The target was the bacterial protein uL23, a component of the large ribosomal subunit. Its binding site for the nanobody studied here combined helical residues and a short stretch of strand with several loops, including the C-terminal tail.

Target sequence: MNIYDVIKKPLITEKTTVEKDDKNVIAFVVNGAANKIEIKAAVEKLFNAQVSAVNTVNVAGKTKRTAKGIGKRSNWKKAYVTLKEGSNVDFFEA

Starting nanobody: QVQLQESGGGLVQPGGSLRLSCAASGRTDNINYGSWFRQAPGKEREFVATAAWNVDLAFYADSVQGRFTVSRDNAKNTVYLQMNSLKPEDTAVYYCAINIKISPGTTEKYWGQGTQVTVSS

Backbone model:
């Protein structure tokens, strides 16, 4: 998979921020087809990070109304990326 | 080492547009990404948008997705924020941040002094 298609956006929730501070973990919405190896490589290359672990969770898409009737949003994948000690990614922290 | 200068803020009516600029000077080798944050009175500073420096990749807060566009000009070491369809809730001081790659896995963040954006009828 193209590394530019792996990471979709960071998750900027209060829980994610606390986990980063305590355990140096950052969460991302990633492509549902991306595996942990691809997610690690993408985060390291795109953000100059050193990743020690990746944990993923598949999330079911919500039902929505569309111009063609009732549809379902695509399933998406959440990745919890643990950074090695001394590594940082802080583009969404003040 | 690195100094950031924001510009382009001002007073605008709802539905209007503004373009913010953030020029980096000093030791600007190895910029990793550039970001915009904002802080409304009495609130915490919040993420708005980030542009990766060496790839065509940008991230946005949900509240601005589809209305704001972040970009950069690597030759000028400048980050831009195009803000369209502005709403009163976009009123804030907007801060630029630049992350500089120091070593593998380590970056250093630099902040501008901020530029005021006011959206009011």
């Amino acid at each position: 998979m193209n590394i530019y298609d792996v990471i979709k956006k960071p998750l900027i929730t209060e829980k994610t921020t606390v986990e980063k501070d305590d355990k140096n973990v950052i969460a991302f919405v990633v492509n549902g087809a991306a595996n942990k190896i691809e997610i690690k490589a993408a985060v390291e290359k795109l953000f100059n990070a050193q990743v020690s672990a990746v944990n993923t969770v598949n999330v079911a898409g919500k039902t929505k109304r569309t111009a063609k009737g009732i549809g379902k949003r695509s399933n998406w994948k959440k990745a919890y990326v643990t950074l090695k000690e001394g590594s940082n990614v802080d583009f969404f922290e003040a | 080492q690195v100094q950031l200068q924001e510009s382009g803020g001002g007073l605008v009516q709802p539905g209007g547009s503004l373009r913010l600029s953030c020029a980096a000077s000093g030791r600007t080798d190895n910029i990793n990404y550039g970001s915009w944050f904002r802080q409304a009175p009495g609130k915490e500073r919040e993420f708005v948008a980030t542009a990766a420096w060496n790839v065509d990749l940008a991230f946005y807060a949900d509240s601005v997705q589809g209305r704001f566009t972040v970009s950069r000009d690597n030759a000028k070491n400048t980050v831009y924020l195009q803000m369209n369809s502005l709403k009163p809730e976009d009123t804030a001081v907007y801060y630029c941040a630049i992350n500089i790659k120091i070593s593998p896995g380590t970056t250093e963040k630099y902040w501008g002094q901020g530029t005021q954006v006011t959206v009011s009828s």

Each chain is numbered sequentially, without an antibody numbering scheme. Every structure and outcome came from computation, and no binding was measured.

The first candidate changed the nanobody's phenylalanine 59 to proline, lysine 101 to tyrosine and glycine 105 to leucine. It underperformed the start badly in silico, with no reliable pose. In CDR2, Phe59 had covered target residues Ile7 to Pro10 and Phe47. In CDR3, Lys101 had rested on target Asn48, while the Gly105 backbone hydrogen-bonded to Asn48, Ser87 and Asn88. Any of these might have been disrupted.

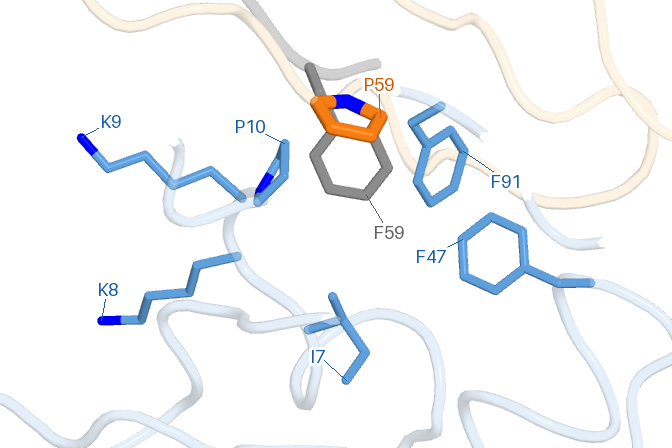
Phenylalanine 59 to proline beside target Ile7 to Pro10, with old side chains gray, new ones orange and target residues blue. Dashes in these pictures mark polar contacts in a single prediction; only those that persist from model to model count as bonds in the text.

Phenylalanine 59 to leucine, paired with threonine 106 to tyrosine, outperformed the start in silico and became the working design. Leu59 gave up target Lys8 and Lys9 but reached Phe91, keeping to a nonpolar patch that suits leucine. Tyr106 preserved a backbone bond to target Asn48 and added packing against Asn88. Elsewhere, binder Ser35 gained a bond to the target's Phe91 backbone. Either substitution could have supplied the gain.

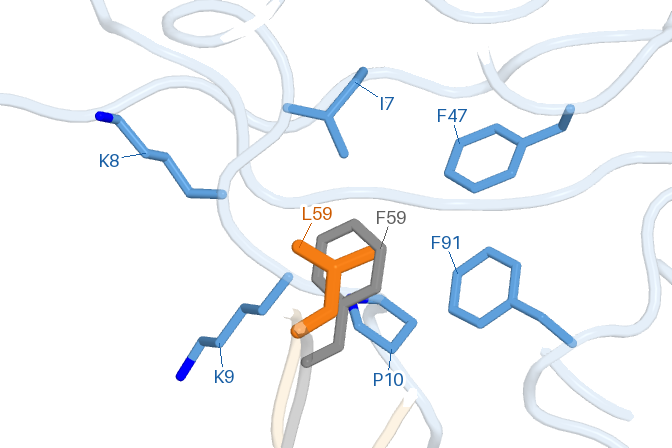
Phenylalanine 59 to leucine near target Ile7, Pro10, Phe47 and Phe91.

Next came leucine 59 to threonine, serine 103 to isoleucine and glycine 105 to glutamate, which underperformed by a wide margin. No dependable pose emerged. Threonine offered less nonpolar surface than leucine, and the other substitutions put bulk where the CDR3 backbone had bonded to target Asn48.

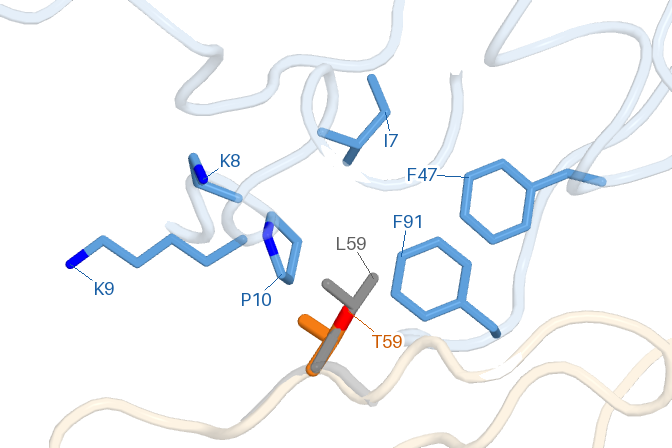
Leucine 59 to threonine, overlaid on the earlier pose near target Ile7, Pro10 and Phe47.

Changing threonine 50 to asparagine and leucine 57 to tyrosine gave a candidate that underperformed in silico. Asn50 still touched target Phe91, and Tyr57 added Tyr4 packing and a bond to the Ile7 backbone. However, binder Asn32 lost target Leu46 and Phe47, and Ser35 lost its bond to Phe91. These CDR1 losses may have outweighed the CDR2 gains.

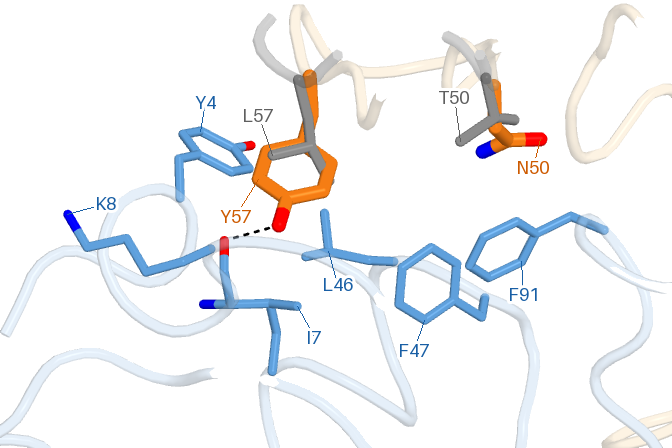
Leucine 57 to tyrosine and threonine 50 to asparagine near target Tyr4, Ile7, Leu46 and Phe91.

With proline 104 to phenylalanine and glycine 105 to glutamate, the nanobody underperformed severely and could not be placed with confidence. Pro104 had only grazed target Asn48 and Gln50, but proline and glycine have unusual backbone preferences, and the pair may have shaped the turn presented to the target.

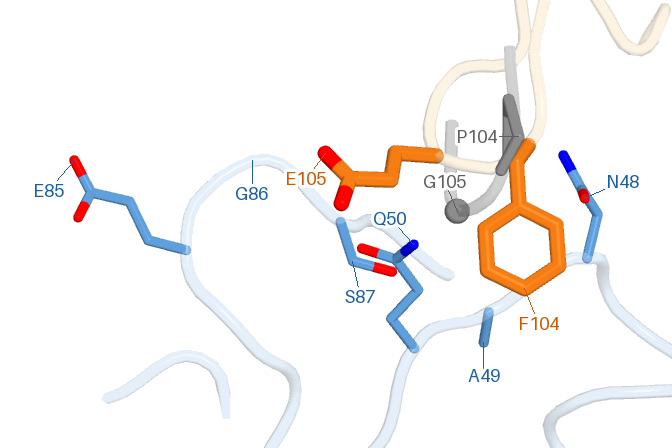
Glycine 105 to glutamate and proline 104 to phenylalanine, overlaid on the earlier pose near target Asn48, Gln50 and Ser87.

Another candidate combined leucine 59 to glutamate, serine 103 to threonine and threonine 107 to proline. It too underperformed heavily, leaving no credible complex. Glutamate brought charge to the nonpolar patch around target Ile7 and Phe47, and proline removed a backbone NH where Thr107 had bonded to target Asn88.

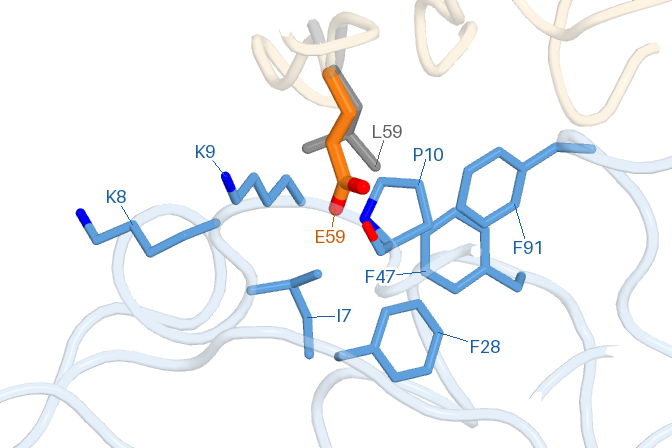
Leucine 59 to glutamate, overlaid on the earlier pose near target Ile7, Pro10 and Phe47.

Serine 103 to alanine, tyrosine 106 to phenylalanine and threonine 107 to proline together underperformed markedly, again without a trustworthy pose. All three original residues had made backbone bonds to target Asn48 or Asn88. The first two substitutions merely removed hydroxyls, so proline was a plausible, though unisolated, cause.

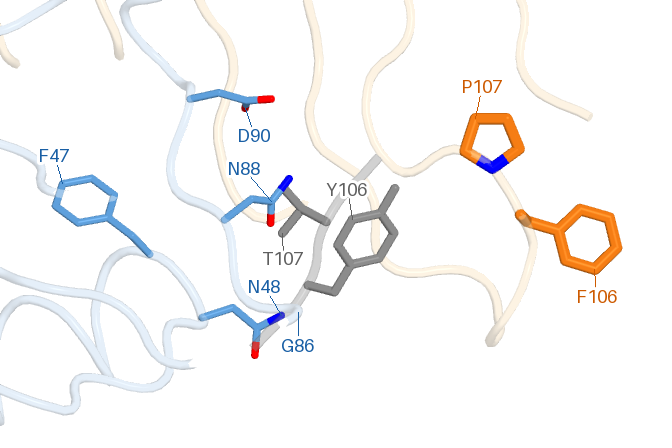
Threonine 107 to proline and tyrosine 106 to phenylalanine, overlaid on the earlier pose near target Asn48 and Asn88.

The combination of asparagine 32 to arginine, leucine 59 to aspartate and threonine 107 to valine also underperformed greatly in silico. Its placement was uncertain. Asn32 had bonded to the target's Leu46 backbone and Thr107 had lain against Asn48, while aspartate was probably a poor replacement for leucine's hydrophobic contacts.

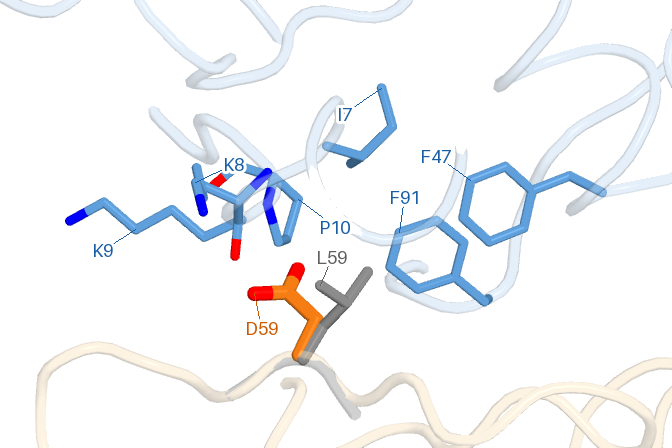
Leucine 59 to aspartate, overlaid on the earlier pose near target Ile7, Pro10 and Phe47.

When tyrosine 33 went to glutamine and glycine 105 to methionine, the candidate underperformed sharply and found no convincing pose. Tyr33 in CDR1 had packed against target Phe47 and Phe91 and bonded to Asp90. Glutamine lacked that aromatic face, and methionine may have strained the CDR3 turn.

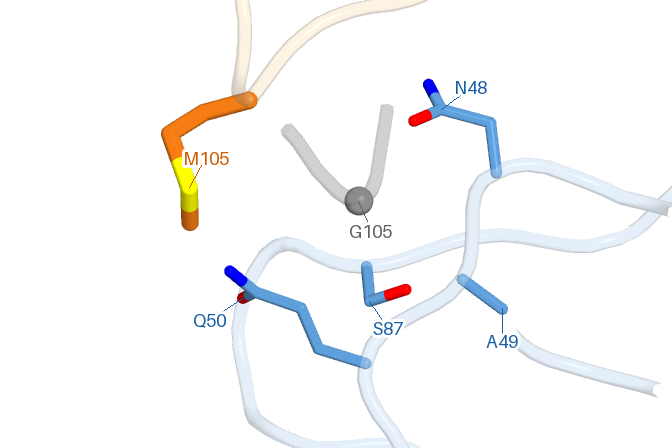
Glycine 105 to methionine, overlaid on the earlier pose near target Asn48 and Ser87.

Tyrosine 33 to glycine, serine 35 to glycine and threonine 50 to proline underperformed drastically, yielding no reliable complex. All three positions had contacted target Phe91, so the substitutions probably dismantled much of its seat.

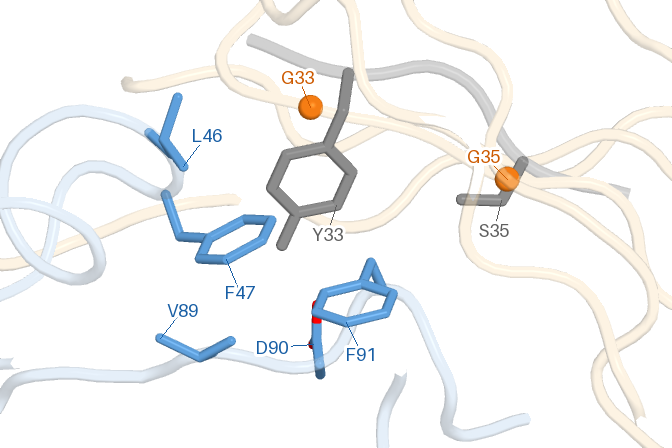
Tyrosine 33 and serine 35 to glycine, overlaid on the earlier pose near target Phe47, Asp90 and Phe91.

A candidate carrying asparagine 99 to tryptophan, serine 103 to threonine and proline 104 to leucine underperformed by far, and its pose was unresolved. Asn99 had hydrogen-bonded to target Asp90, where an indole may have been too large. The other substitutions altered the loop beside target Asn48.

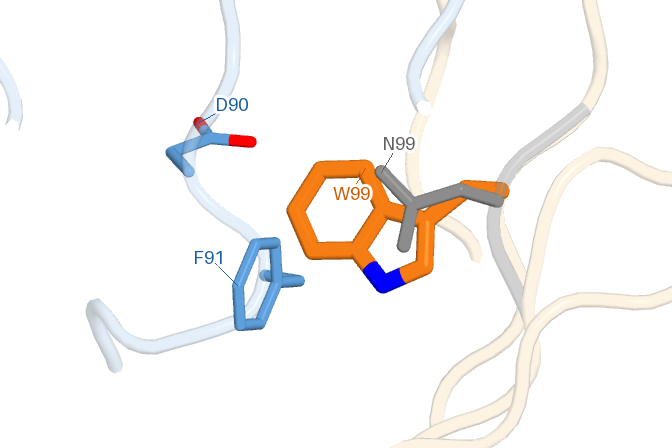
Asparagine 99 to tryptophan near target Asp90 and Phe91.

Glycine 105 to glutamine, tyrosine 106 to phenylalanine and threonine 107 to isoleucine likewise underperformed severely, with no dependable placement. This stretch had bonded to target Asn48, Ser87 and Asn88 through its backbone, and new side chains may have disturbed that geometry.

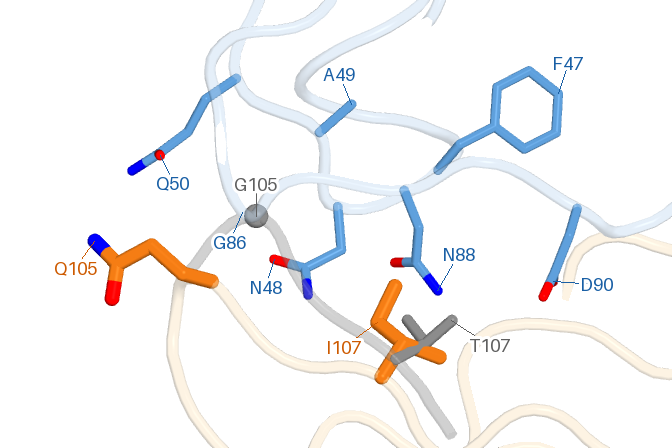
Glycine 105 to glutamine and threonine 107 to isoleucine, overlaid on the earlier pose near target Asn48 and Asn88.

Tyrosine 33 to tryptophan, threonine 50 to isoleucine and threonine 107 to asparagine outperformed the working design in silico, and all were carried forward. Trp33 traded bonds to target Asp90 and Phe91 for one to the Leu46 backbone, and packed against Leu46, Phe47 and Phe91. Ile50 reached target Phe92 as well as Phe91. Asn107, whose amide can both donate and accept hydrogen bonds, engaged the target backbone at Phe47, Asn48 and Asn88. Together these apparently outweighed contacts lost by binder Asn32 and Ser35.

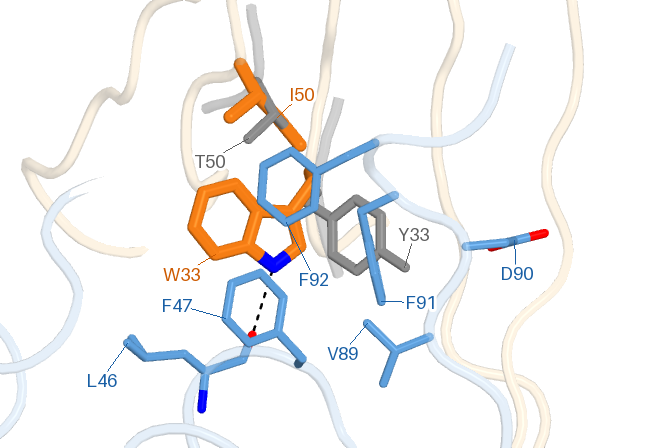
Tyrosine 33 to tryptophan and threonine 50 to isoleucine near target Leu46, Phe47, Phe91 and Phe92.

The next substitutions were asparagine 32 to glutamine, leucine 59 to tyrosine and isoleucine 102 to lysine. This candidate outperformed the working design in silico and replaced it. Leu59 had by then touched only target Phe92, whereas Tyr59 also spanned Ile7 to Pro10 and bonded to the Ile7 backbone. Gln32 lost contact with target Phe91, and position 102 had no lasting contact in either form. Tyrosine was therefore the likeliest contributor, though it was not tested alone.

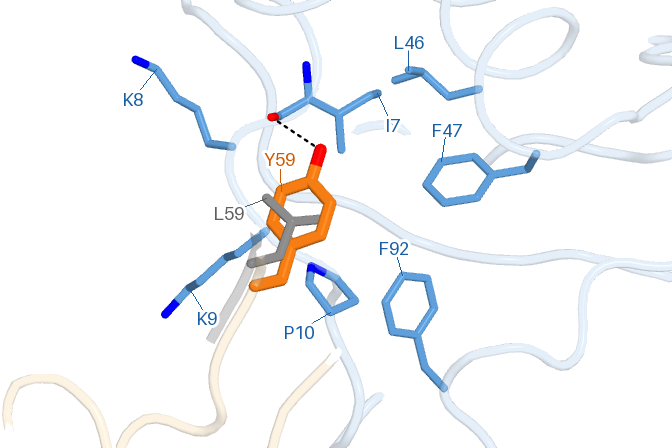
Leucine 59 to tyrosine near target Ile7 to Pro10 and Phe92.

Tyrosine 59 to phenylalanine, tyrosine 106 to valine and asparagine 107 to aspartate underperformed greatly in silico. Phe59 kept the packing but, lacking the hydroxyl, lost the bond to target Ile7. Val106 no longer lay against target Asn88. Asp107 retained only a bond to Asn48, probably because a carboxylate cannot donate to backbone carbonyls. Binder Gly105 also let go of Ser87 and Asn88.

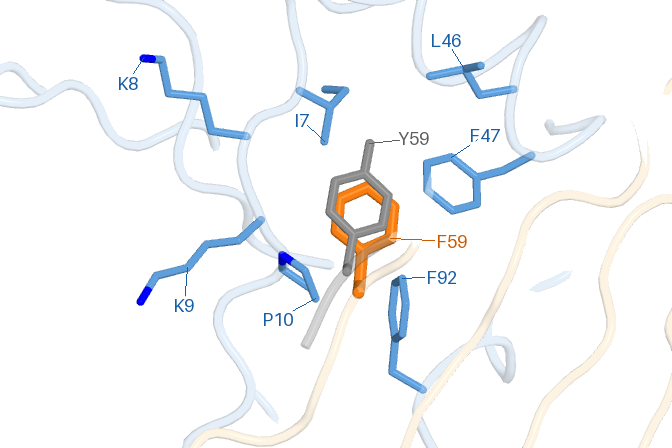
Tyrosine 59 to phenylalanine near target Ile7 to Pro10 and Phe92.

Replacing leucine 57 with tryptophan, tyrosine 59 with glutamine and proline 104 with leucine produced a candidate that underperformed heavily. Gln59 held no stable contact, Trp57 moved from target Leu46 to Phe47, and binder Trp33 also lost Leu46. New contacts, including Leu104 against target Gln50 and a salt bridge from binder Lys109 to Asp90, evidently did not compensate.

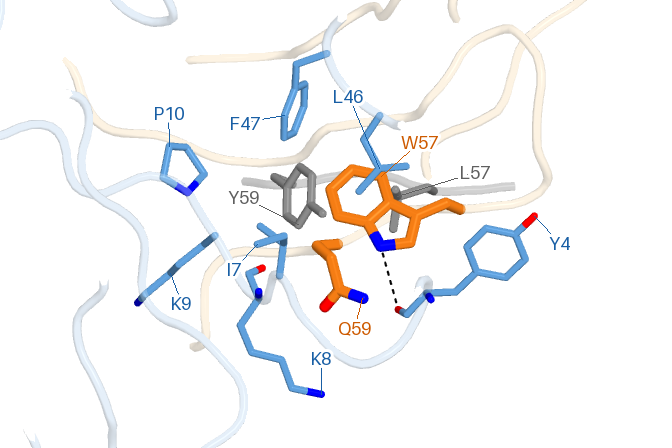
Tyrosine 59 to glutamine and leucine 57 to tryptophan near target Ile7 to Pro10, Leu46 and Phe47.

Asparagine 99 to histidine, asparagine 107 to leucine and lysine 109 to asparagine underperformed by a large margin. His99 kept the contact with target Phe91. Leu107 preserved packing and a backbone bond to target Asn88 but could not make the amide's bonds. The shorter Asn109 lost the bond to target Glu93, and framework Phe37 lost Glu93 and Ala94, suggesting a looser hold on the tail.

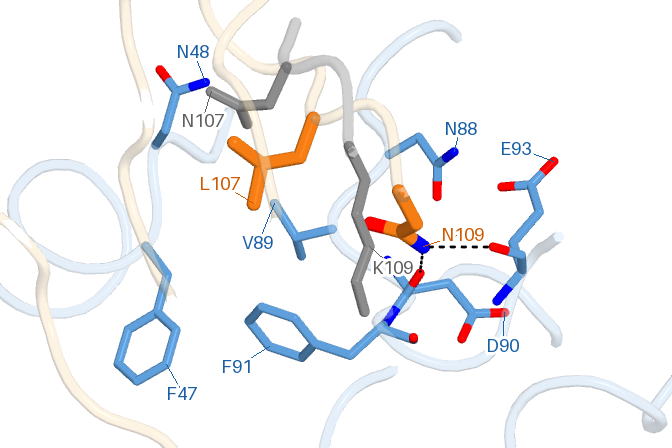
Asparagine 107 to leucine and lysine 109 to asparagine near target Asn48, Asn88, Asp90 and Glu93.

With isoleucine 50 to leucine, tyrosine 59 to methionine and tyrosine 106 to arginine, the nanobody underperformed markedly in silico. Leu50 and Met59 both lost target Phe92, and Met59 also lost Ile7. Arg106 packed against target Gly86 instead of Asn88, and binder Trp33 slipped off Leu46. Side-chain shape thus seemed to matter as well as hydrophobicity.

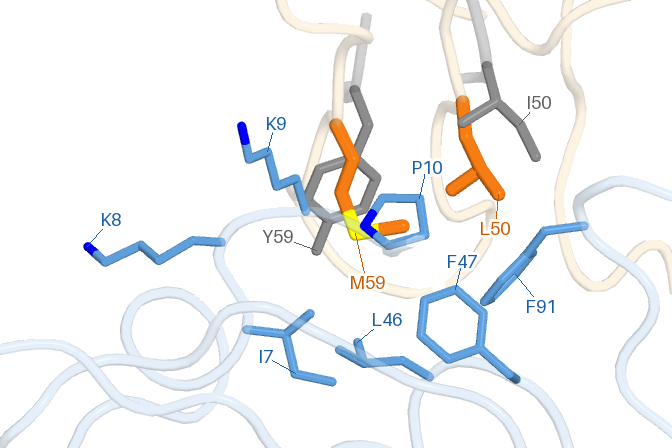
Tyrosine 59 to methionine and isoleucine 50 to leucine near target Ile7 to Pro10, Phe47 and Phe91.

The best design overall carried Gln32, Trp33, Ile50, Tyr59, Lys102, Tyr106 and Asn107. It far outperformed the start in silico, although its predicted interface was only moderately confident.

Final nanobody: QVQLQESGGGLVQPGGSLRLSCAASGRTDNIQWGSWFRQAPGKEREFVAIAAWNVDLAYYADSVQGRFTVSRDNAKNTVYLQMNSLKPEDTAVYYCAINIKKSPGYNEKYWGQGTQVTVSS

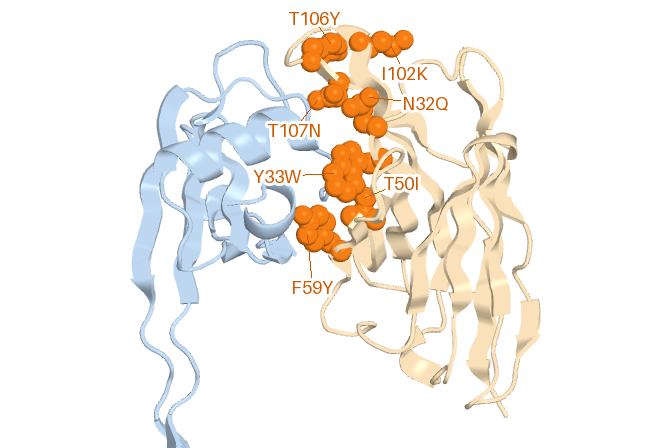
The final complex, with the target pale blue, the binder pale orange and side chains that differ from the start as orange spheres.

The predictions favored a nonpolar seat for target Leu46, Phe47, Phe91 and Phe92, built from a large aromatic at binder position 33 and isoleucine at 50. They favored tyrosine at 59, covering target Ile7 to Pro10 while bonding to its backbone. Against the target's Asn48 and Asn88 loops, they favored Ser103, Pro104 and Gly105 left intact, tyrosine at 106 and an amide at 107. Binder Phe37, Arg45, Phe47, Lys109 and Trp111 held the target's tail, and Asp62 paired with its Lys9. Because substitutions always came in groups, the warnings are also inferences: the predictions disfavored any side chain at 105, small or acidic residues at 59, loss of the ring at 33, and proline, aspartate or aliphatic residues at 107.